Mutational analysis of a minibinder against an ACT domain protein

The target was an ACT domain-containing protein from Gammaproteobacteria, possibly a single domain of a longer chain. Its site comprised an exposed β-strand, a neighbouring leucine-rich helix and the loop leading into that helix.

Target sequence: MSRAFAIELEQAEGALLRLLGTIERRGFALAGLQADPTGSGGLSVRLSVDGERDPNVLCRQLERLVDVREVRLLPEPPEETPDTFQATWLQG

Starting minibinder, 81 residues: MREEVYRIAYRLESEFPRVRMVFVEPEDDYVAVELYDREGGEDPFAFIIFNVKSGSLDLEVYRRDGSAEAARVADFLLRLR

Predicted complex (target, then binder):
């Protein structure tokens, strides 16, 4: 099960590695990451993790990290199924 | 701009001697690199795109056992100025 988080992170040495350590300790694995520097010495990070455990528990643990200014658990993306094509495809 | 990309590529190989790096279609503005175990298999464990102008980074992890090293490479790139 893949879930995504939006995180505002301090741009400090080792901050990303400390984030990864928490993820792994909670039974998740890093699947991807997008990071953009901000103008305030921070990073705007979107990361995705794989795991079977409750991602809300991970979210609360990430909030505790000294490097984390803000974290949100993002909504699950819609699952693709054969019966849920968009109407625009059928009308065109 | 291409010189900056080559300098970063050289630093990456120097900093991570246990990672075999394959740079994909170099551009003036970004470094795109596949990460392999140096003595590992034929498949990369991760792929990184780093924009040298903006400092933005995109990382995709293909193998869980490579995630820590992929994160180390990403952390290094995000700290460059």
């Amino acid at each position: 099960m893949s879930r995504a988080f939006a995180i505002e992170l301090e741009q400090a040495e080792g901050a990303l590695l400390r984030l990864l350590g928490t993820i792994e300790r909670r039974g998740f694995a890093l699947a991807g990451l997008q990071a953009d520097p901000t103008g305030s010495g921070g990073l705007s990070v979107r990361l995705s993790v794989d795991g079977e455990r409750d991602p809300n528990v991970l979210c609360r643990q990430l909030e505790r990290l000294v490097d984390v200014r803000e974290v949100r658990l993002l909504p699950e993306p819609p699952e693709e199924t054969p019966d849920t094509f968009q109407a625009t495809w059928l009308q065109g | 701009m291409r010189e900056e990309v080559y300098r970063i590529a050289y630093r990456l190989e120097s900093e991570f001697p246990r990672v075999r790096m394959v740079f994909v279609e170099p551009e003036d503005d970004y470094v795109a690199v596949e990460l392999y175990d140096r003595e590992g298999g034929e498949d990369p464990f991760a792929f990184i795109i780093f924009n040298v102008k903006s400092g933005s980074l995109d990382l995709e992890v293909y193998r869980r056992d490579g995630s820590a090293e992929a994160a180390r490479v990403a952390d290094f790139l995000l700290r460059l100025r």

All structures and binding changes described here were computed, and none was measured. In the starting complex, L57, L59 and V61 in the binder's fourth strand formed backbone hydrogen bonds with target A35, L33 and A31, respectively. The binder's second helix lay against the target's helix and loop. Each variant was made by mutating the incumbent, the best binder design up to that point.

The first variant combined S54N, A68S and L78V. Loop residue S54 had grazed target P37, and helical A68 target L17 and L20, while L78 had packed against target A35 and L43 and bonded through its backbone to target Q11. Predicted recognition of the target was far poorer. No reliable pose emerged. A shorter side chain at 78 may have weakened the hydrophobic packing, but the mutations could not be separated.

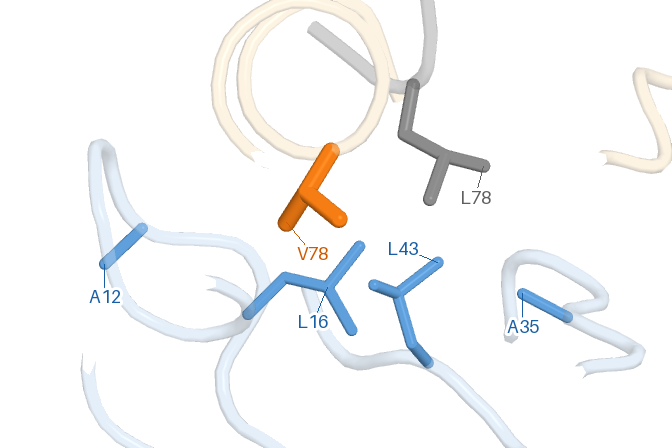
L78V laid onto the earlier pose near target A12, L16, A35 and L43, with the old side chain gray, the new one orange and target residues blue. Dashes in these pictures mark polar contacts in a single prediction; the text goes by what most predictions agree on, which may be fewer bonds.

L59I altered a strand residue that both paired with and rested against target L33. The variant was flagged in the prediction as probably looser than the incumbent. I59 kept those contacts, but binder D75 lost its packing on target L16, as did L78 on target A35. Branching nearer the backbone may have shifted the adjacent binder helix.

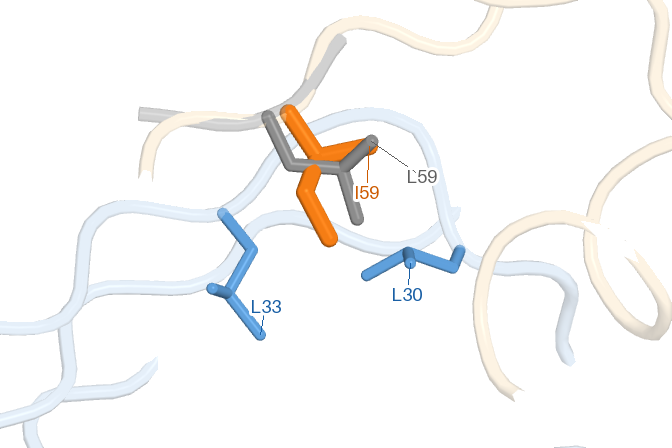
L59I beside target L30 and L33.

L59Y, R72A and D75E replaced residues that had leaned on target L33, L17 and L16, respectively. The variant's affinity was estimated to be far lower than the incumbent's. The complex could not be placed with confidence. Crowding by tyrosine was one possible cause, although either helix mutation could have contributed.

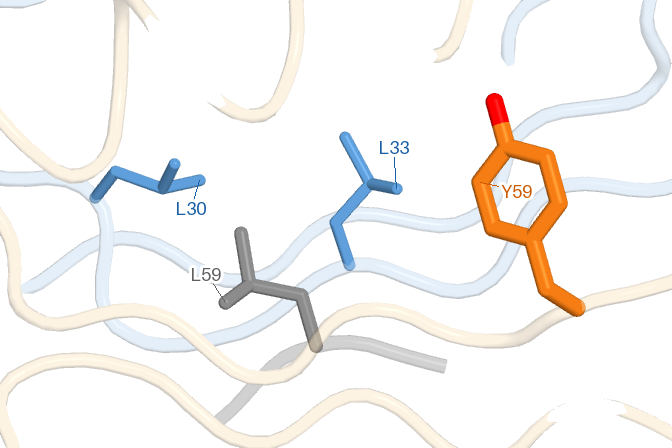
L59Y laid onto the earlier pose, with target L30 and L33.

S67A removed a hydroxyl on the binder helix that had hydrogen-bonded to target E24. Binding was expected to stay level with the incumbent. Alanine only brushed target E24 and L30, and binder R72 lost its packing against target L17. The hydrogen bond seemed to contribute little, perhaps because water could replace it.

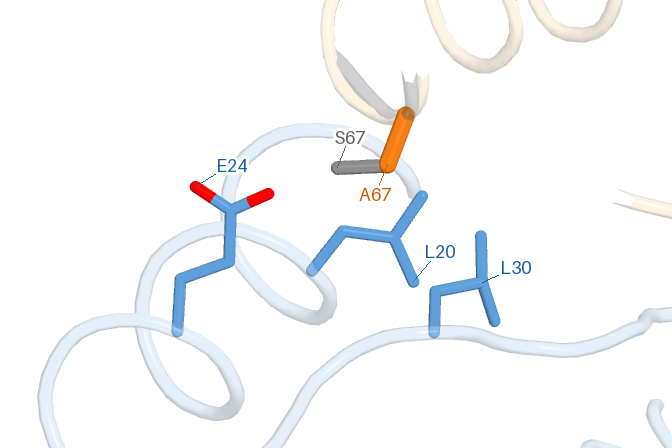
S67A with target L20, E24 and L30.

S54A, D58A and R81L came together. S54 had lightly touched target P37, strand residue D58 had skimmed target L33 and Q34, and terminal R81 had hydrogen-bonded to target Q11. The variant was modelled as no different from the incumbent in binding. A58 packed against target W89, whereas L81 made no lasting contact and binder S56 lost its bond to target D36. Gains and losses may have cancelled.

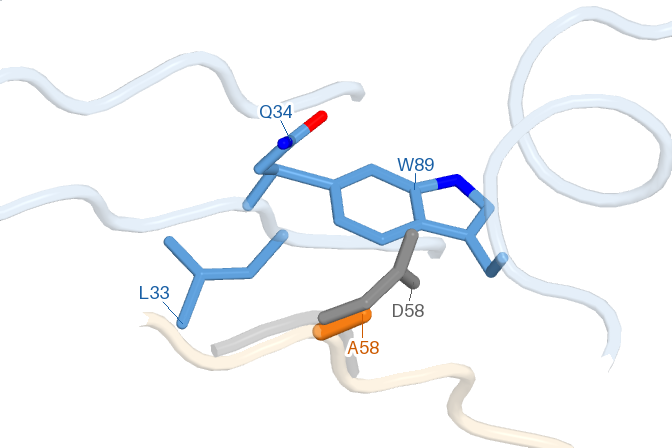
D58A with target L33, Q34 and W89.

R79K exchanged one positive side chain for another where the binder helix rested on target E13. Predicted recognition of the target was intact, with no gain. Lysine added a salt bridge to E13, but binder R72 and D75 no longer packed against target L17 and L16, which may have offset it.

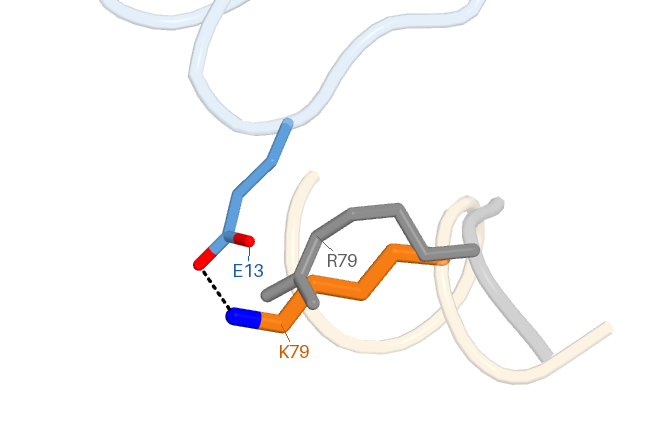
R79K facing target E13.

S54V, G55A and S67Y changed two residues that had grazed the target strand around P37, along with the serine bonded to target E24. This variant was predicted to be much looser than the incumbent. Y67 bonded to the backbone of target L20 and packed against L20, E24 and L30, yet binder S56, V61 and D75 lost contacts with target D36, A31 and L16. The large ring might have displaced the binder, though the other mutations were not excluded.

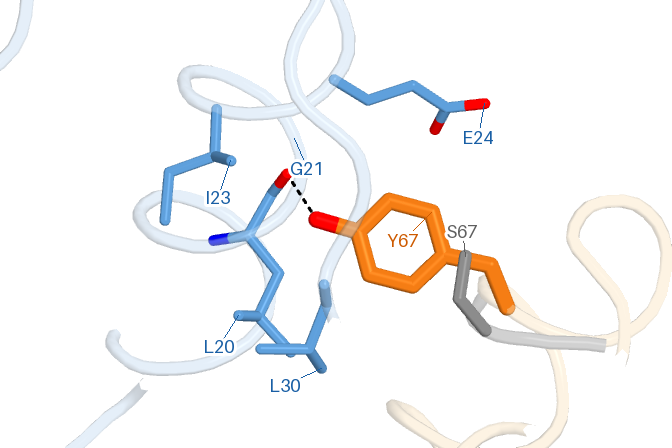
S67Y among target L20, G21, I23, E24 and L30.

L57A, A71N and R79Y affected the strand residue paired with target A35, a helical alanine just reaching target L16, L17 and L20, and the arginine on target E13. Affinity was estimated to be far below the incumbent's. No dependable pose resulted. A polar amide facing leucines was a plausible liability, as was the loss of bulk at 57.

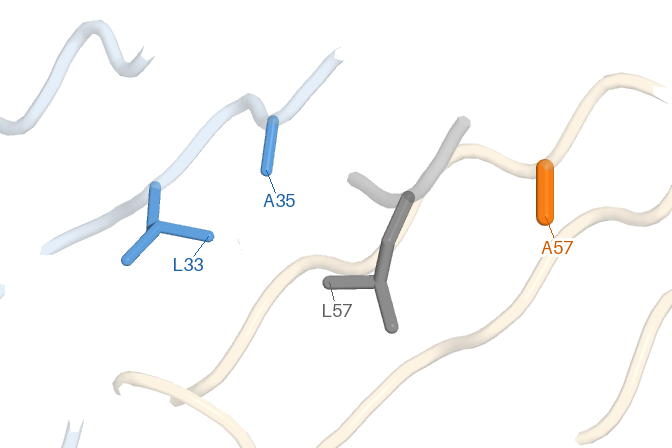
L57A laid onto the earlier pose, with target L33 and A35.

A71V alone enlarged the alanine that had only skimmed target L16, L17 and L20. Binding was expected to increase, and this variant became the incumbent. Valine packed against these leucines, probably filling a hydrophobic space that alanine had left open. Binder S67 traded its bond to target E24 for packing on target L20, and D75 eased away from target L16.

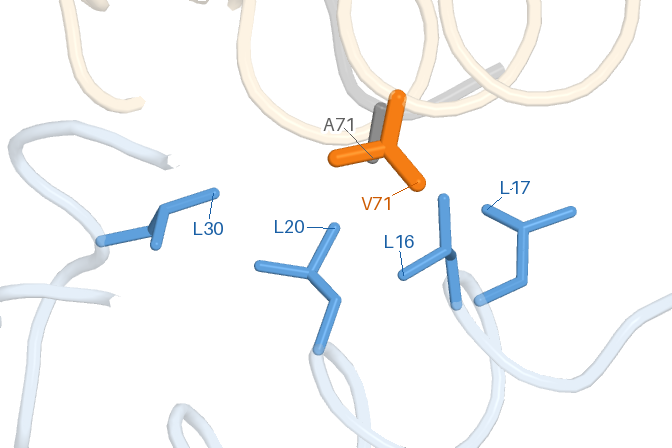
A71V with target L16, L17, L20 and L30.

K53D, E60R and D75E were added to that design. Loop residue K53 had made no stable contact, strand residue E60 had brushed target A31 and G32, and D75 had grazed target A12, G14 and L16. The variant was predicted to be a stronger binder, and all three mutations were carried forward. E75 hydrogen-bonded to the backbone of target G14, A15 and L16 and packed against G14 and L16, while D53 made no lasting contact and R60 only marginal ones. The longer glutamate probably reached the free amide groups at the start of the target helix, a natural site for a carboxylate, although its contribution was not isolated.

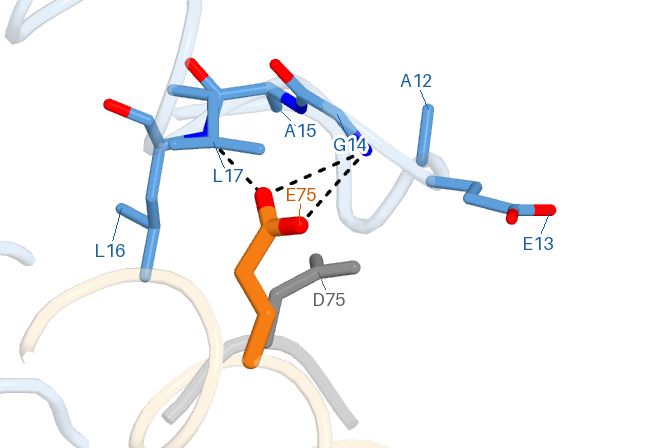
D75E beside the target segment from A12 to L17.

D58N neutralised a residue that by then hydrogen-bonded to target Q34 and lay against target W89. Computed recognition of the target was unchanged, and the incumbent stood. Asparagine kept both interactions, suggesting that the charge was unnecessary.

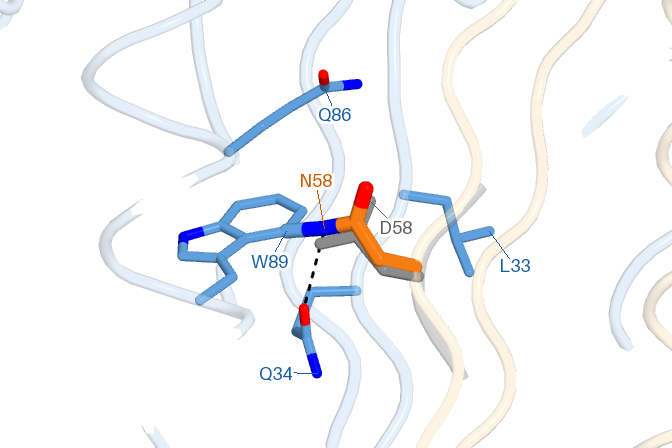
D58N with target L33, Q34, Q86 and W89.

A68R lengthened a helix residue in slight contact with target L17 and L20. The prediction flagged it as probably indistinguishable from the incumbent. Arginine packed against target L20 and formed a salt bridge with target E24, and binder E75 gained packing on target L17. The cost of ordering a flexible side chain may have absorbed the benefit.

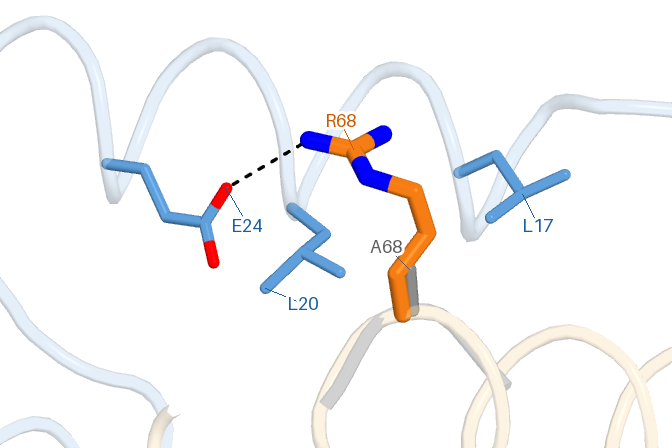
A68R with target L17, L20 and E24.

L57I, Y62R and L78K changed the partner of target A35, a loop tyrosine without stable contact, and the leucine touching target Q11, A35 and L43. Estimated affinity was far lower than the incumbent's. The binder had no well-defined placement. Burying lysine's charge in a hydrophobic patch could explain this, and both variants lacking L78 fared badly, but each carried other mutations.

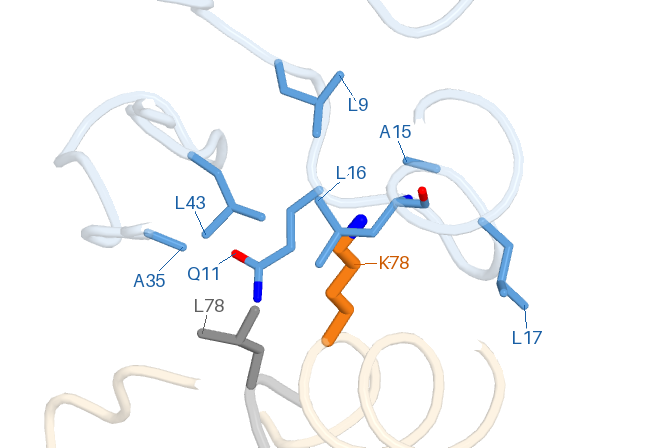
L78K laid onto the earlier pose, near target Q11, L16, A35 and L43.

E25N, L57W and E75S altered a non-contacting loop residue, the strand residue paired with target A35, and the glutamate bonded to target G14, A15 and L16. Binding was expected to decrease sharply. W57 kept its pairing and packed against target L16 and L33, but S75 made no lasting contact. Binder V71 lost its packing on target L20, and L78 its hold on target Q11 and A35. Serine was probably too short, and tryptophan may also have wedged the helices apart.

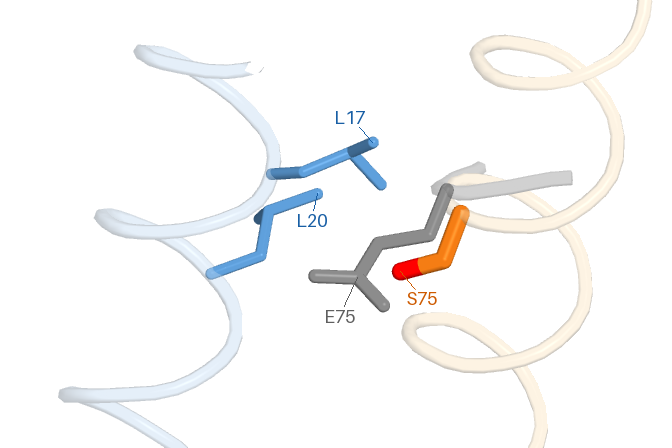
E75S with target L17 and L20, the old binder laid onto the new pose.

D43R, S54T and S67A replaced a loop residue without stable contact, the serine grazing target P37 and the serine resting on target L20. The variant was modelled as binding no differently from the incumbent. These positions kept their contact patterns, and binder E75 gained packing on target L17. The hydroxyl at 67 again appeared dispensable.

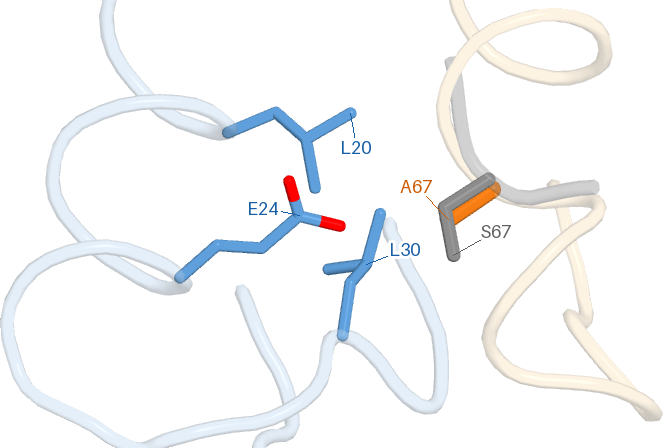
S67A near target L20, E24 and L30.

G66H added a side chain at a helix position that had not engaged the target. Predicted recognition was intact but no better. Histidine likewise found no steady partner, which probably explained the tolerance.

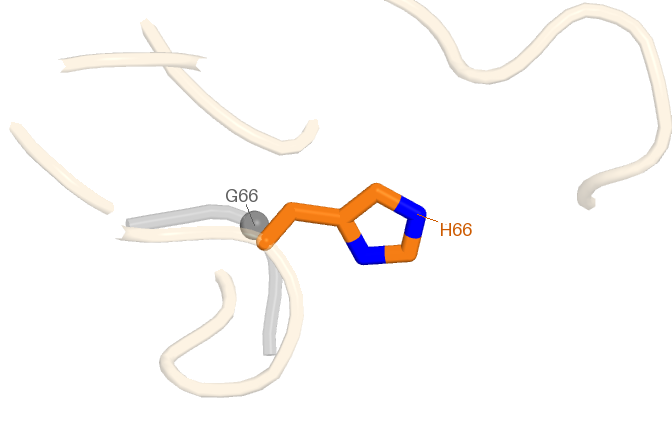
G66H, with no target residue close enough to be drawn.

E25T changed a binder loop residue with no persistent target contact. Its predicted binding was indistinguishable from the incumbent's. Threonine also stayed clear of the target. Binder Y30 and E75 gained packing on target W89 and L17, respectively, for no evident reason.

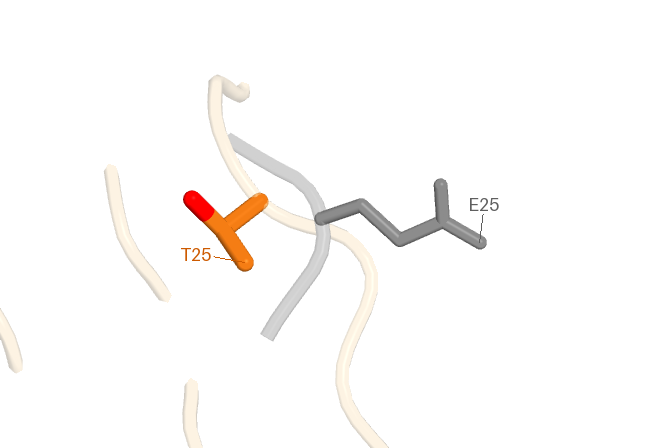
E25T, with no target residue within drawing range.

S56T, R72Q and E75T replaced the strand serine bonded to target D36, the arginine on target L17 and the glutamate at the start of the target helix. Affinity was estimated to be far lower than the incumbent's. No trustworthy pose was obtained. Threonine lacks glutamate's reach and charge, so the loss of E75 was again a likely, though unisolated, cause.

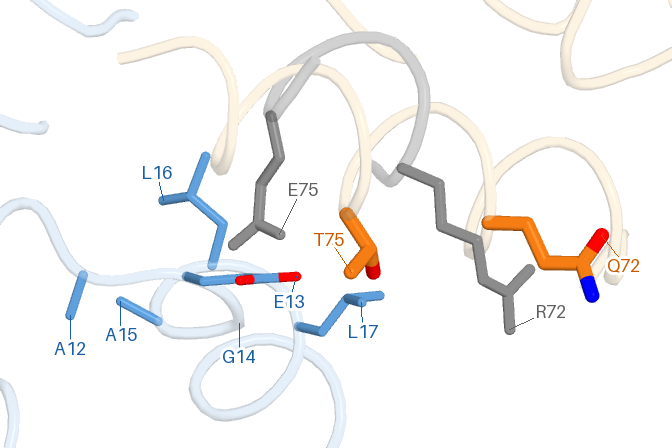
E75T and R72Q laid onto the earlier pose, beside target A12 to L17.

F47Y added a hydroxyl to a residue in the binder's third strand that had made no stable target contact. Binding was expected to stay level with the incumbent. Tyrosine made none either, so the hydroxyl apparently offered the interface nothing.

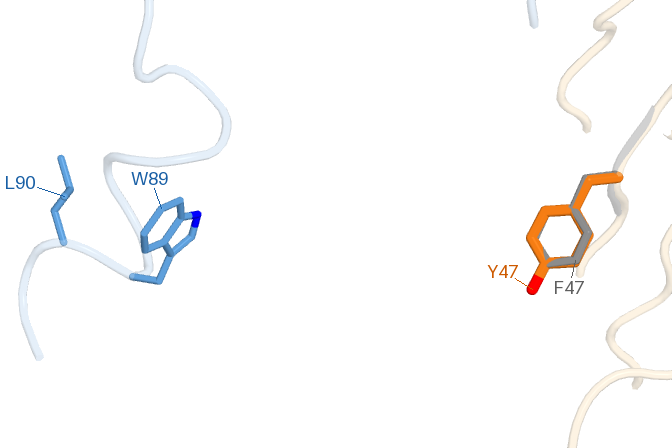
F47Y with target W89 and L90.

The best design overall carried K53D, E60R, A71V and D75E. It was predicted to bind far better than the starting design, with a confidently modelled interface.

Final sequence: MREEVYRIAYRLESEFPRVRMVFVEPEDDYVAVELYDREGGEDPFAFIIFNVDSGSLDLRVYRRDGSAEAVRVAEFLLRLR

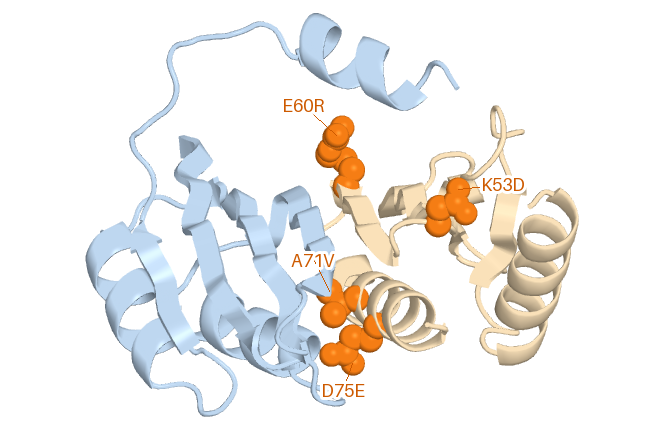
The whole final complex, with the target pale blue, the binder pale orange and side chains that differ from the start as orange spheres.

The predictions favoured a binder that paired with the target strand while fitting a helix closely against the target's leucines. Binder L57, L59 and V61 supplied the backbone pairing, with leucine preferred to isoleucine at 59. On the helix, the best-supported preference was for a compact hydrophobic side chain, valine, at 71, facing target L16, L17 and L20. Combined mutations also pointed to a long acidic side chain at 75, reaching the backbone of target G14 to L16, and to leucine at 78, against target A35 and L43.

Around this core, binder S56, R64, R72 and R79 met target D36, A29, L17 and E13, respectively, and I49 and D58 rested on target W89. Positions 58 and 67 tolerated modest changes, and added salt bridges at 68 or 79 brought no predicted gain. The disfavoured combinations included those with large aromatics at 57, 59 or 67, polar or charged side chains at 71 or 78, or short ones at 57, 75 or 78. New local contacts did not raise predicted binding when the established contacts of both strand and helix were disturbed.